The target was a bacterial aspartate kinase: MSSVSDLSLLLQQMNPVLQPGAFVFTTSSEPHPAWESPAVAIVKEPEGITYVLPRSLADAEGIVYDFVAAWIMLTVHSDLEAVGLTAAVSTALADAGISCNVVAGFYHDHLFVPQEKQSAAMKALQQLTLV

The starting design was an 83-residue minibinder: MKLEDIAEKYEYSGDILIVKAKNEFSAEEVLEVILEEGRKKKLKSVAAINDDFYIQLYRDGDKYRVIVLTDEGDKEFYVDANN

Structure prediction before any mutation:
């Protein structure tokens, strides 16, 4: 079970990697099979289905969006029982004034931040890894 | 130049290298050094950061995907990761 020193080790190993491309959040009231393969994340909600899509696909589909995200993957493997990692990451980004949208994957945690702040986001995350 | 010349601090974690680069070195100078180190030690990932830039190498097959983020703009390109 993690302690403070265990959290420090997790932060040193989390290794954030900026993924190629730009991404948008959109919704559809119906399942959209053509979007399933290119989507990075799919979330069912009472209002519809959220799809996180490459911006290029959104443009080709005529999807309107206001928020353009960079995708950062934490390459350390997910531990659904781990305590503190997501909180530390989110707090670091918040302290830097950076919006952070987190999606937990089976293997990795995924972060979506404003694309125009991707440099600041990567710097803030890497500071957590440098102890 | 070598890693210890351009780095204020660096740490390896398995096949990952993280570098805090001295501010007097340019992104180009730091990139050259970390590319050589990544190739030599077959690293999966290298990150280098200072006040002026962030650089990331991430191995994709036989190539490194290189990202250089600066206030003047961002660059992305691929280079050979092997020798």
């Amino acid at each position: 079970m993690s302690s403070v020193s265990d959290l420090s080790l997790l932060l040193q190993q989390m290794n954030p990697v900026l993924q190629p491309g730009a991404f948008v959040f959109t919704t559809s009231s119906e399942p959209h099979p053509a979007w399933e393969s290119p989507a990075v994340a799919i979330v069912k909600e009472p209002e519809g289905i959220t799809y996180v899509l490459p911006r290029s696909l959104a443009d080709a589909e005529g999807i309107v969006y206001d928020f353009v995200a960079a995708w950062i993957m934490l390459t350390v493997h997910s531990d659904l029982e781990a305590v503190g990692l997501t909180a530390a990451v989110s707090t670091a980004l918040a302290d830097a004034g950076i919006s952070c949208n987190v999606v937990a994957g089976f293997y990795h945690d995924h972060l979506f931040v404003p694309q125009e702040k991707q440099s600041a986001a990567m710097k803030a995350l890497q500071q957590l890894t440098l102890v | 130049m070598k890693l210890e010349d351009i780095a204020e601090k660096y740490e390896y974690s398995g096949d990952i290298l993280i570098v805090k680069a001295k501010n007097e070195f340019s992104a180009e100078e730091v990139l050259e050094v970390i590319l050589e180190e990544g190739r030599k030690k077959k690293l999966k990932s290298v990150a280098a950061i200072n006040d002026d830039f962030y650089i990331q190498l991430y191995r994709d097959g036989d190539k490194y995907r290189v990202i250089v983020l600066t206030d003047e703009g961002d660059k992305e390109f691929y280079v050979d990761a092997n020798n």

The site combined a target strand (P16, V17, L18), its flanking loops (including N15 and P20) and a helical stretch from Q118 to L130, followed by the terminal V131. The binder faced it with its β-strands. Binder Q56 and R65 hydrogen-bonded to the backbone of target L18, while binder Y58, I67 and L69 lay against target V17 or L18. Along the helix, binder I49, D51 and Y54 met target K123, binder D74 bonded to target Q118, and binder I18 rested on target L130.

Every effect reported here rests on a computed assessment of a predicted interface, so neither structures nor outcomes were measured.

## Mutant 1: Q56V

Put simply, Q56V was predicted to make the binder stick far less tightly than the starting design. The glutamine had rested on target V17 and hydrogen-bonded to the backbone of target L18. With valine, no reliable pose emerged. A short, branched hydrocarbon cannot supply that bond, which may explain the loss.

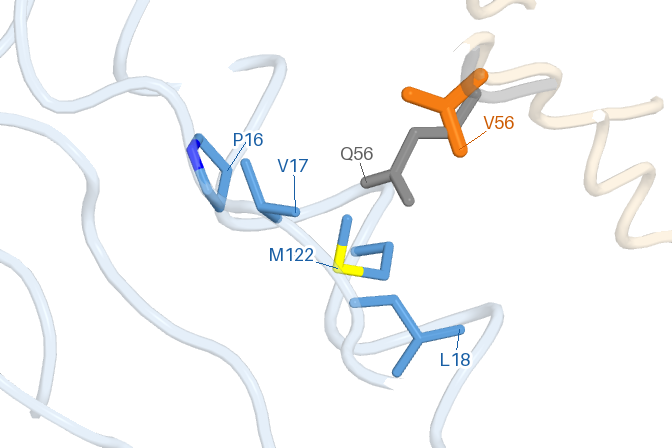
Q56V beside target P16, V17, L18 and M122, with the old side chain in gray, the new one in orange and target residues in blue. In every panel, a dashed line is a polar contact in that particular model; the text goes by what most predictions agree on, which may be fewer bonds.

## Mutant 2: F53Y and L69A

Together, F53Y and L69A appeared to impair predicted binding. Binder position 53 only grazed target K123 with either ring. L69 had packed against target L18, Q118 and S119, whereas alanine hardly reached the target. Hydrogen bonds from binder K9 and Y54 disappeared, and binder D74 switched from target Q118 to S119. Lost leucine packing seemed the likelier cause, though neither mutation was tested alone.

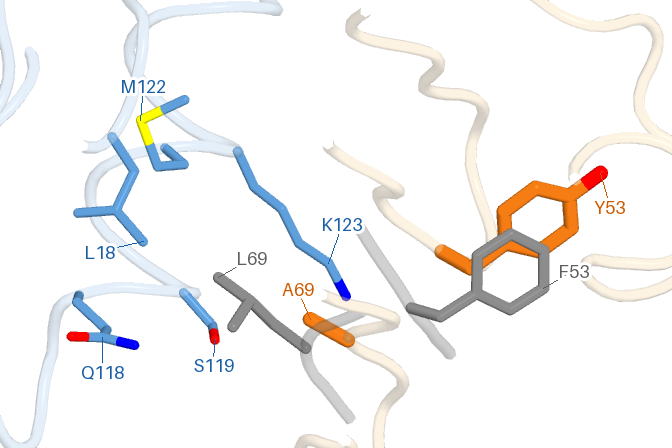
L69A and F53Y with target L18, Q118, S119, M122 and K123.

## Mutant 3: A47Y

Relative to the running best, still the starting design, A47Y seemed to strongly disfavor complex formation in the model. The alanine, on binder strand 3, had just brushed target Q126, and the tyrosine mutant could not be placed with confidence. There was probably too little room for a large ring.

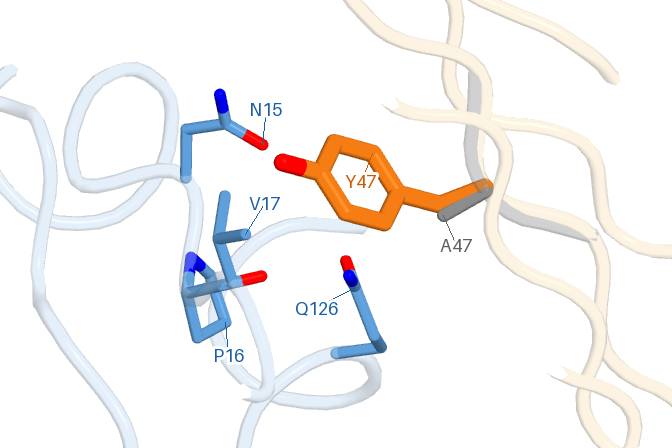
A47Y laid onto the earlier design's pose, near target N15, P16, V17 and Q126.

## Mutant 4: Q56R

The effect of Q56R on predicted binding was strongly negative. No dependable complex remained to replace the glutamine's contacts with target V17 and L18. Arginine can donate hydrogen bonds, but its length and charge presumably suited this spot beside the target backbone less well than a neutral amide.

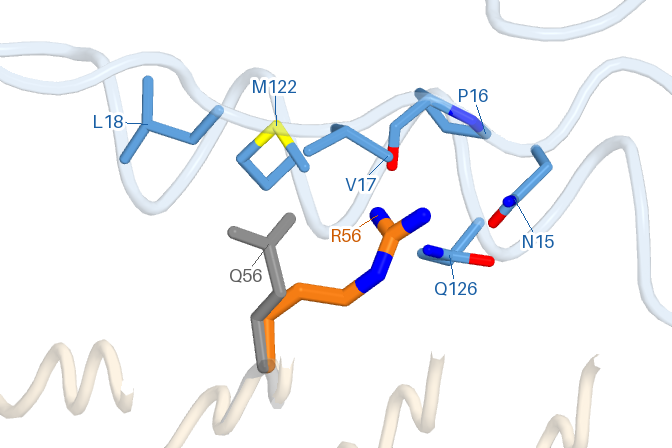
Q56R superposed on the earlier design's pose, with target N15 to L18, M122 and Q126.

## Mutant 5: L69E

In short, L69E was expected to make the binder hold much less tightly. The leucine on strand 5 had covered target L18, Q118 and S119, while glutamate left the pose uncertain. Putting a charge against the nonpolar target L18 probably cost both packing and hydration.

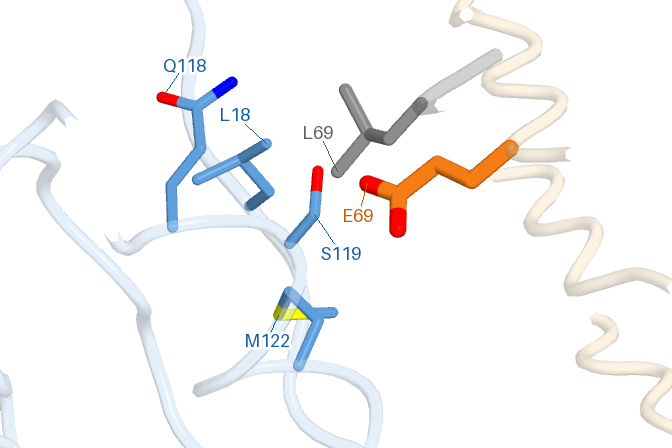
L69E next to target L18, Q118, S119 and M122.

## Mutant 6: I49Q and D74H

The pair I49Q and D74H appeared to have essentially no effect on computed binding and was not kept. Q49 preserved the isoleucine's packing against target K123, extended it to Q126, and hydrogen-bonded to Q126 and the K123 backbone. Binder I18 and V19 also gained contact with target Q126. However, H74 gave up the aspartate's bond to target Q118, and binder Y54 lost its bond to target Q126. Gains and losses may have cancelled.

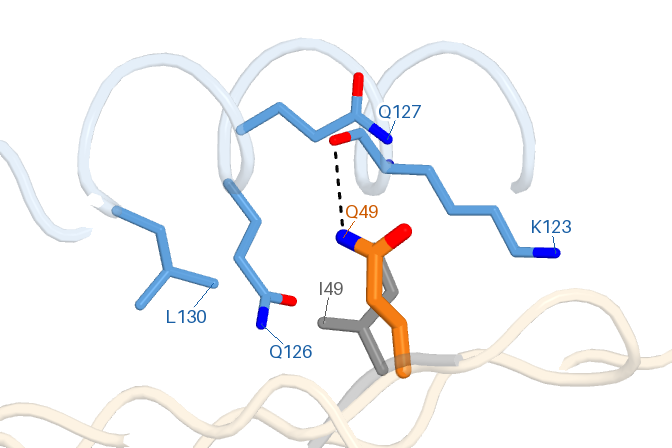
I49Q with target K123, Q126, Q127 and L130.

## Mutant 7: L69Y

Compared with the running best, L69Y was predicted to disfavor complex formation heavily. The leucine's fit against target L18, Q118 and S119 gave way to no convincing pose. Alongside the alanine and glutamate mutants, this suggested a need for a nonpolar side chain of moderate size.

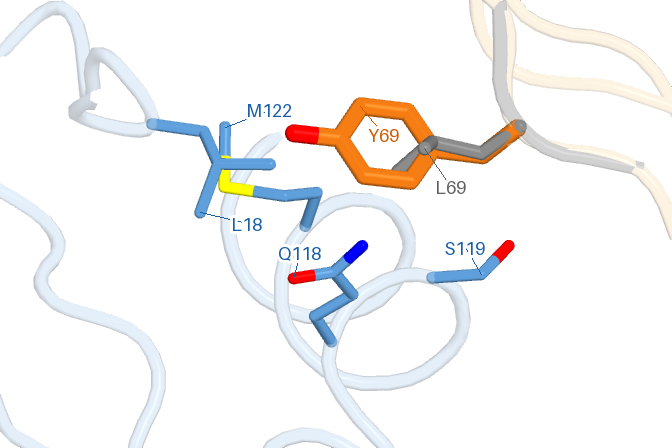
L69Y laid onto the earlier design's pose, beside target L18, Q118, S119 and M122.

## Mutant 8: R65L

The modelled effect of R65L on binding was strongly positive, and this mutant became the running best. The arginine on strand 5 had bonded to the backbone of target L18 and leaned on target P20. Leucine kept only the P20 contact, while binder Q56 gained packing against target L18. Hydrogen bonds from binder K9 and Y54 were lost, as was Y54's packing against target K123. A compact nonpolar partner for the proline ring apparently outweighed these losses.

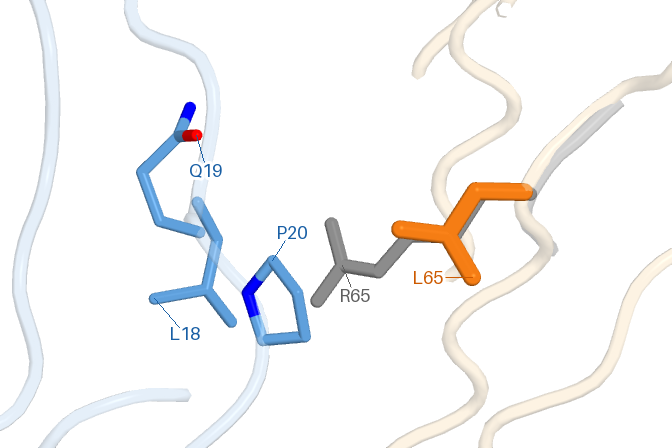
R65L alongside target L18, Q19 and P20.

## Mutant 9: I16H and Q56M

Put simply, adding I16H and Q56M to the R65L design was predicted to make it stick far less tightly. I16 had lain against target N15, and Q56 against target V17 and L18, but the mutant had no trustworthy pose. Methionine lacks the amide that bonded to the target backbone, which fitted the earlier results at position 56, although the histidine could also have contributed.

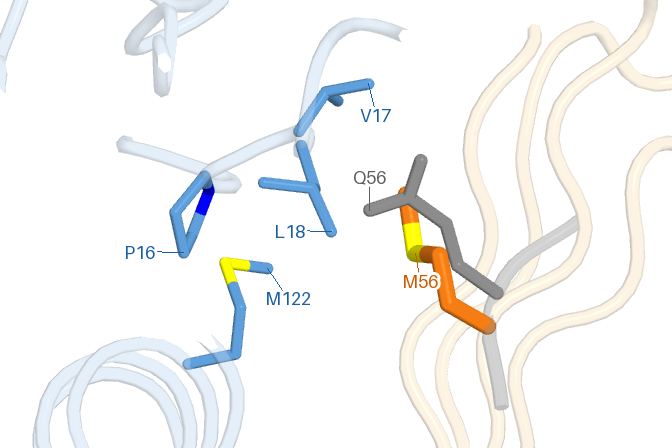
Q56M with target P16, V17, L18 and M122.

## Mutant 10: K20N

K20N appeared to impair modelled binding severely. The lysine on strand 2 had only skimmed target Q127 and L130, and asparagine made no consistent contact. The backbone of binder D51 lost its bond to target K123, while binder I49 gained packing against target Q126. These small shifts did not explain so large a drop.

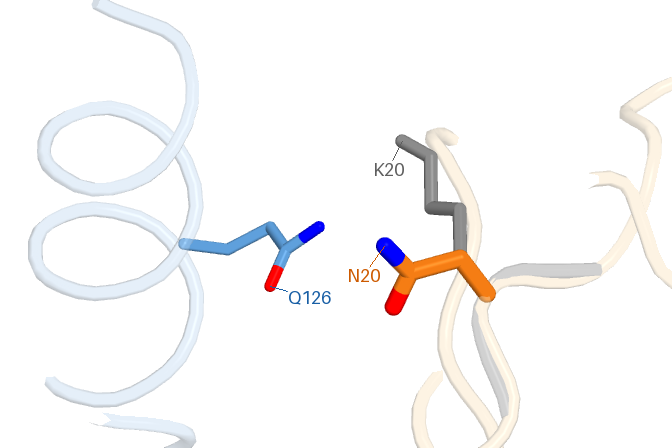
K20N near target Q126, with the old binder laid onto the new pose.

## Mutant 11: I18K

Relative to the running best, I18K seemed to favor complex formation in the prediction, and it was carried forward with R65L. The isoleucine on strand 2 had by now been touching target Q126, T129 and L130. Lysine lay against target N15, T129 and L130 and hydrogen-bonded to T129 and the M14 backbone, though binder Y58 lost contact with target T75. The lysine's hydrocarbon stem plausibly preserved packing while its amine reached polar partners.

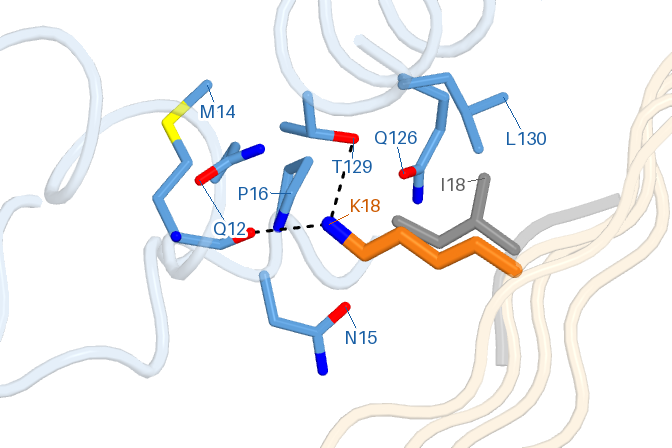
I18K among target M14, N15, Q126, T129 and L130.

## Mutant 12: S13N

The computed effect of S13N on binding was about neutral, so serine stayed. This position on binder strand 1 had made no lasting target contact, and asparagine only brushed target Q12 and Q13. Such a peripheral touch probably offered little.

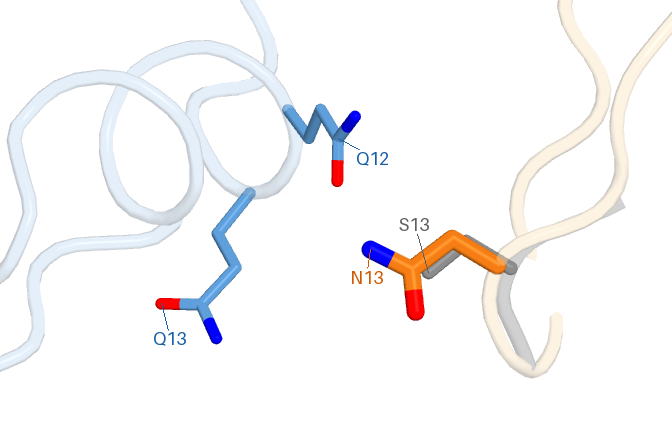
S13N beside target Q12 and Q13.

## Mutant 13: I67R

In plain terms, I67R was predicted to loosen the binder's hold greatly. Like isoleucine, arginine rested on target L18, and it added a bond to the backbone of target Q19. Binder K18 and Y54 also gained hydrogen bonds, while the backbone of binder N50 lost its bond to target K123. The contacts alone did not account for the drop, but a charge may have been costly beside the target leucine.

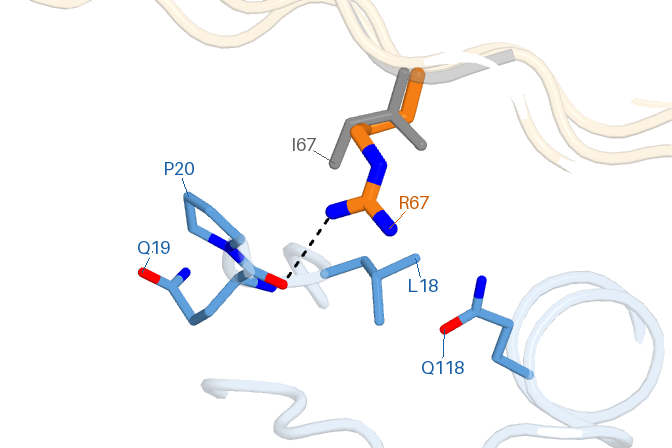
I67R with target L18, Q19, P20 and Q118.

## Mutant 14: K9Y and I67S

K9Y with I67S appeared to weaken predicted binding sharply. Y9 traded the lysine's bond to the backbone of target V131 for packing against target L130. S67 scarcely reached target L18, which isoleucine had covered. Binder I49 also came off target K123, while binder K18 gained a bond to the target Q12 backbone. A need for nonpolar bulk at position 67 would fit both serine and arginine, but K9Y could have shared the blame.

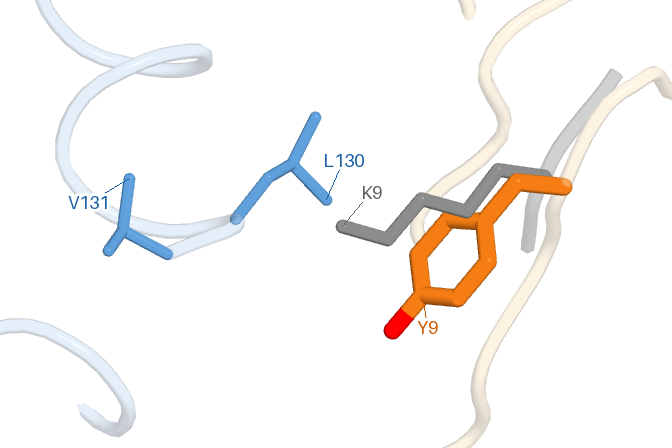
K9Y next to target L130 and V131.

## Mutant 15: K18N

Against the running best, K18N seemed to strongly disfavor the modelled complex. Asparagine retained only the packing against target L130, losing the lysine's contact with target N15 and its bonds to target M14 and T129. It was probably too short to span those partners and too polar to pack as isoleucine had.

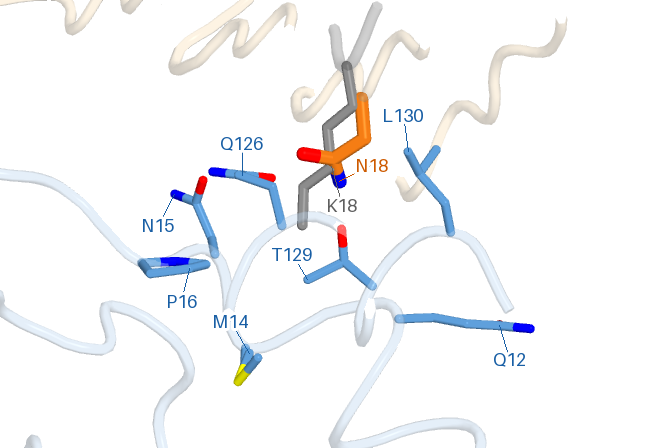
K18N among target M14, N15, Q126, T129 and L130.

## Mutant 16: E11R and I49F

The joint effect of E11R and I49F on predicted binding was positive, and both were kept. E11 had hardly reached target L130 and V131, whereas R11 lay against target Q12 and L130 and bonded to the backbone of target T129 and V131. F49 kept the contacts with target K123 and Q126 and exchanged Q127 for L130. Binder Y54 regained its bond to target Q126, while binder K18 lost those to target M14 and T129. Arginine may have suited the exposed carbonyls at the helix end, and phenylalanine the helix flank, but their contributions were not separated.

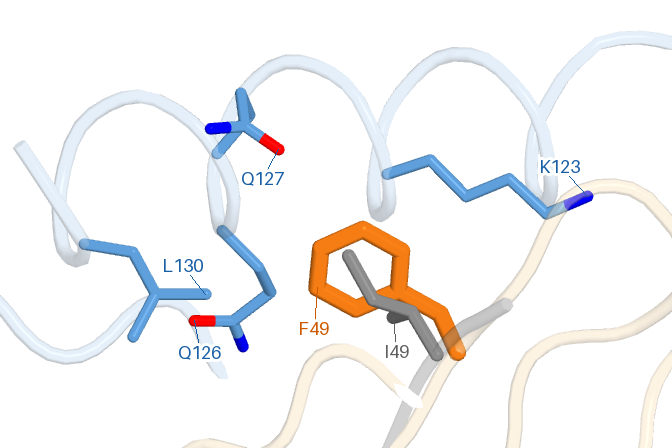
I49F with target K123, Q126, Q127 and L130.

## The overall best

Mutant 16, carrying E11R, I18K, I49F and R65L, was the best design. Its modelled interface was confident, and its predicted binding was far better than that of the start.

Final sequence: MKLEDIAEKYRYSGDILKVKAKNEFSAEEVLEVILEEGRKKKLKSVAAFNDDFYIQLYRDGDKYLVIVLTDEGDKEFYVDANN

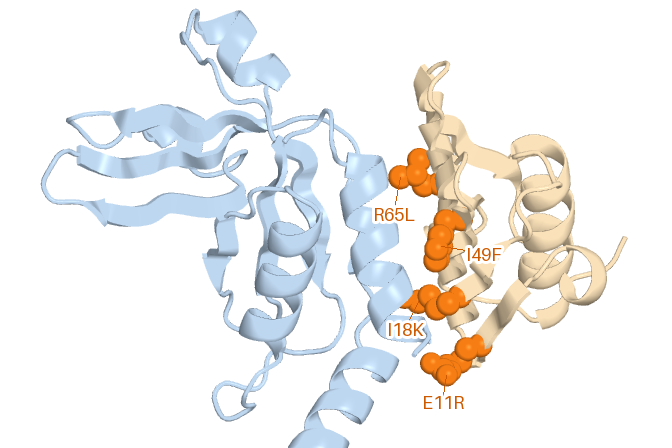
The whole final complex, with the target in pale blue, the binder in pale orange and side chains that differ from the start as orange spheres.

## What this target wants from a binder

Along the target strand and the loop after it, the predictions favored a well-placed amide surrounded by nonpolar packing. Binder Q56 supplied the hydrogen bond to the target L18 backbone, and every mutant that replaced it fared far worse. Nearby, medium-sized aliphatic side chains did best: binder L65 on target P20, binder I67 on target L18, and binder L69 by target Q118 and S119. Leucine at position 65 gave the largest predicted gain.

Toward the end of the target helix, the predictions favored long, basic side chains that could both pack and donate hydrogen bonds. In the final model, binder K18 bonded to target N15 and Q126, and binder R11 reached the backbone of target T129 and V131. Binder F49 and Y54 laid aromatic rings along the helix, while the backbone of binder N50 and D51 held target K123. The support for R11 and F49 applied only to the pair. Lysine was also preferred to asparagine at binder position 20, for unclear reasons.

The predictions argued against a large ring at binder position 47 or 69, a charge at 67 or 69, a short polar residue at 18 and, less certainly, very small side chains at 67 or 69. Extra hydrogen bonds alone were a poor guide: around target L18 and P20, the models preferred aliphatic residues at binder positions 65 and 67 even though arginine could bond to the target backbone from either.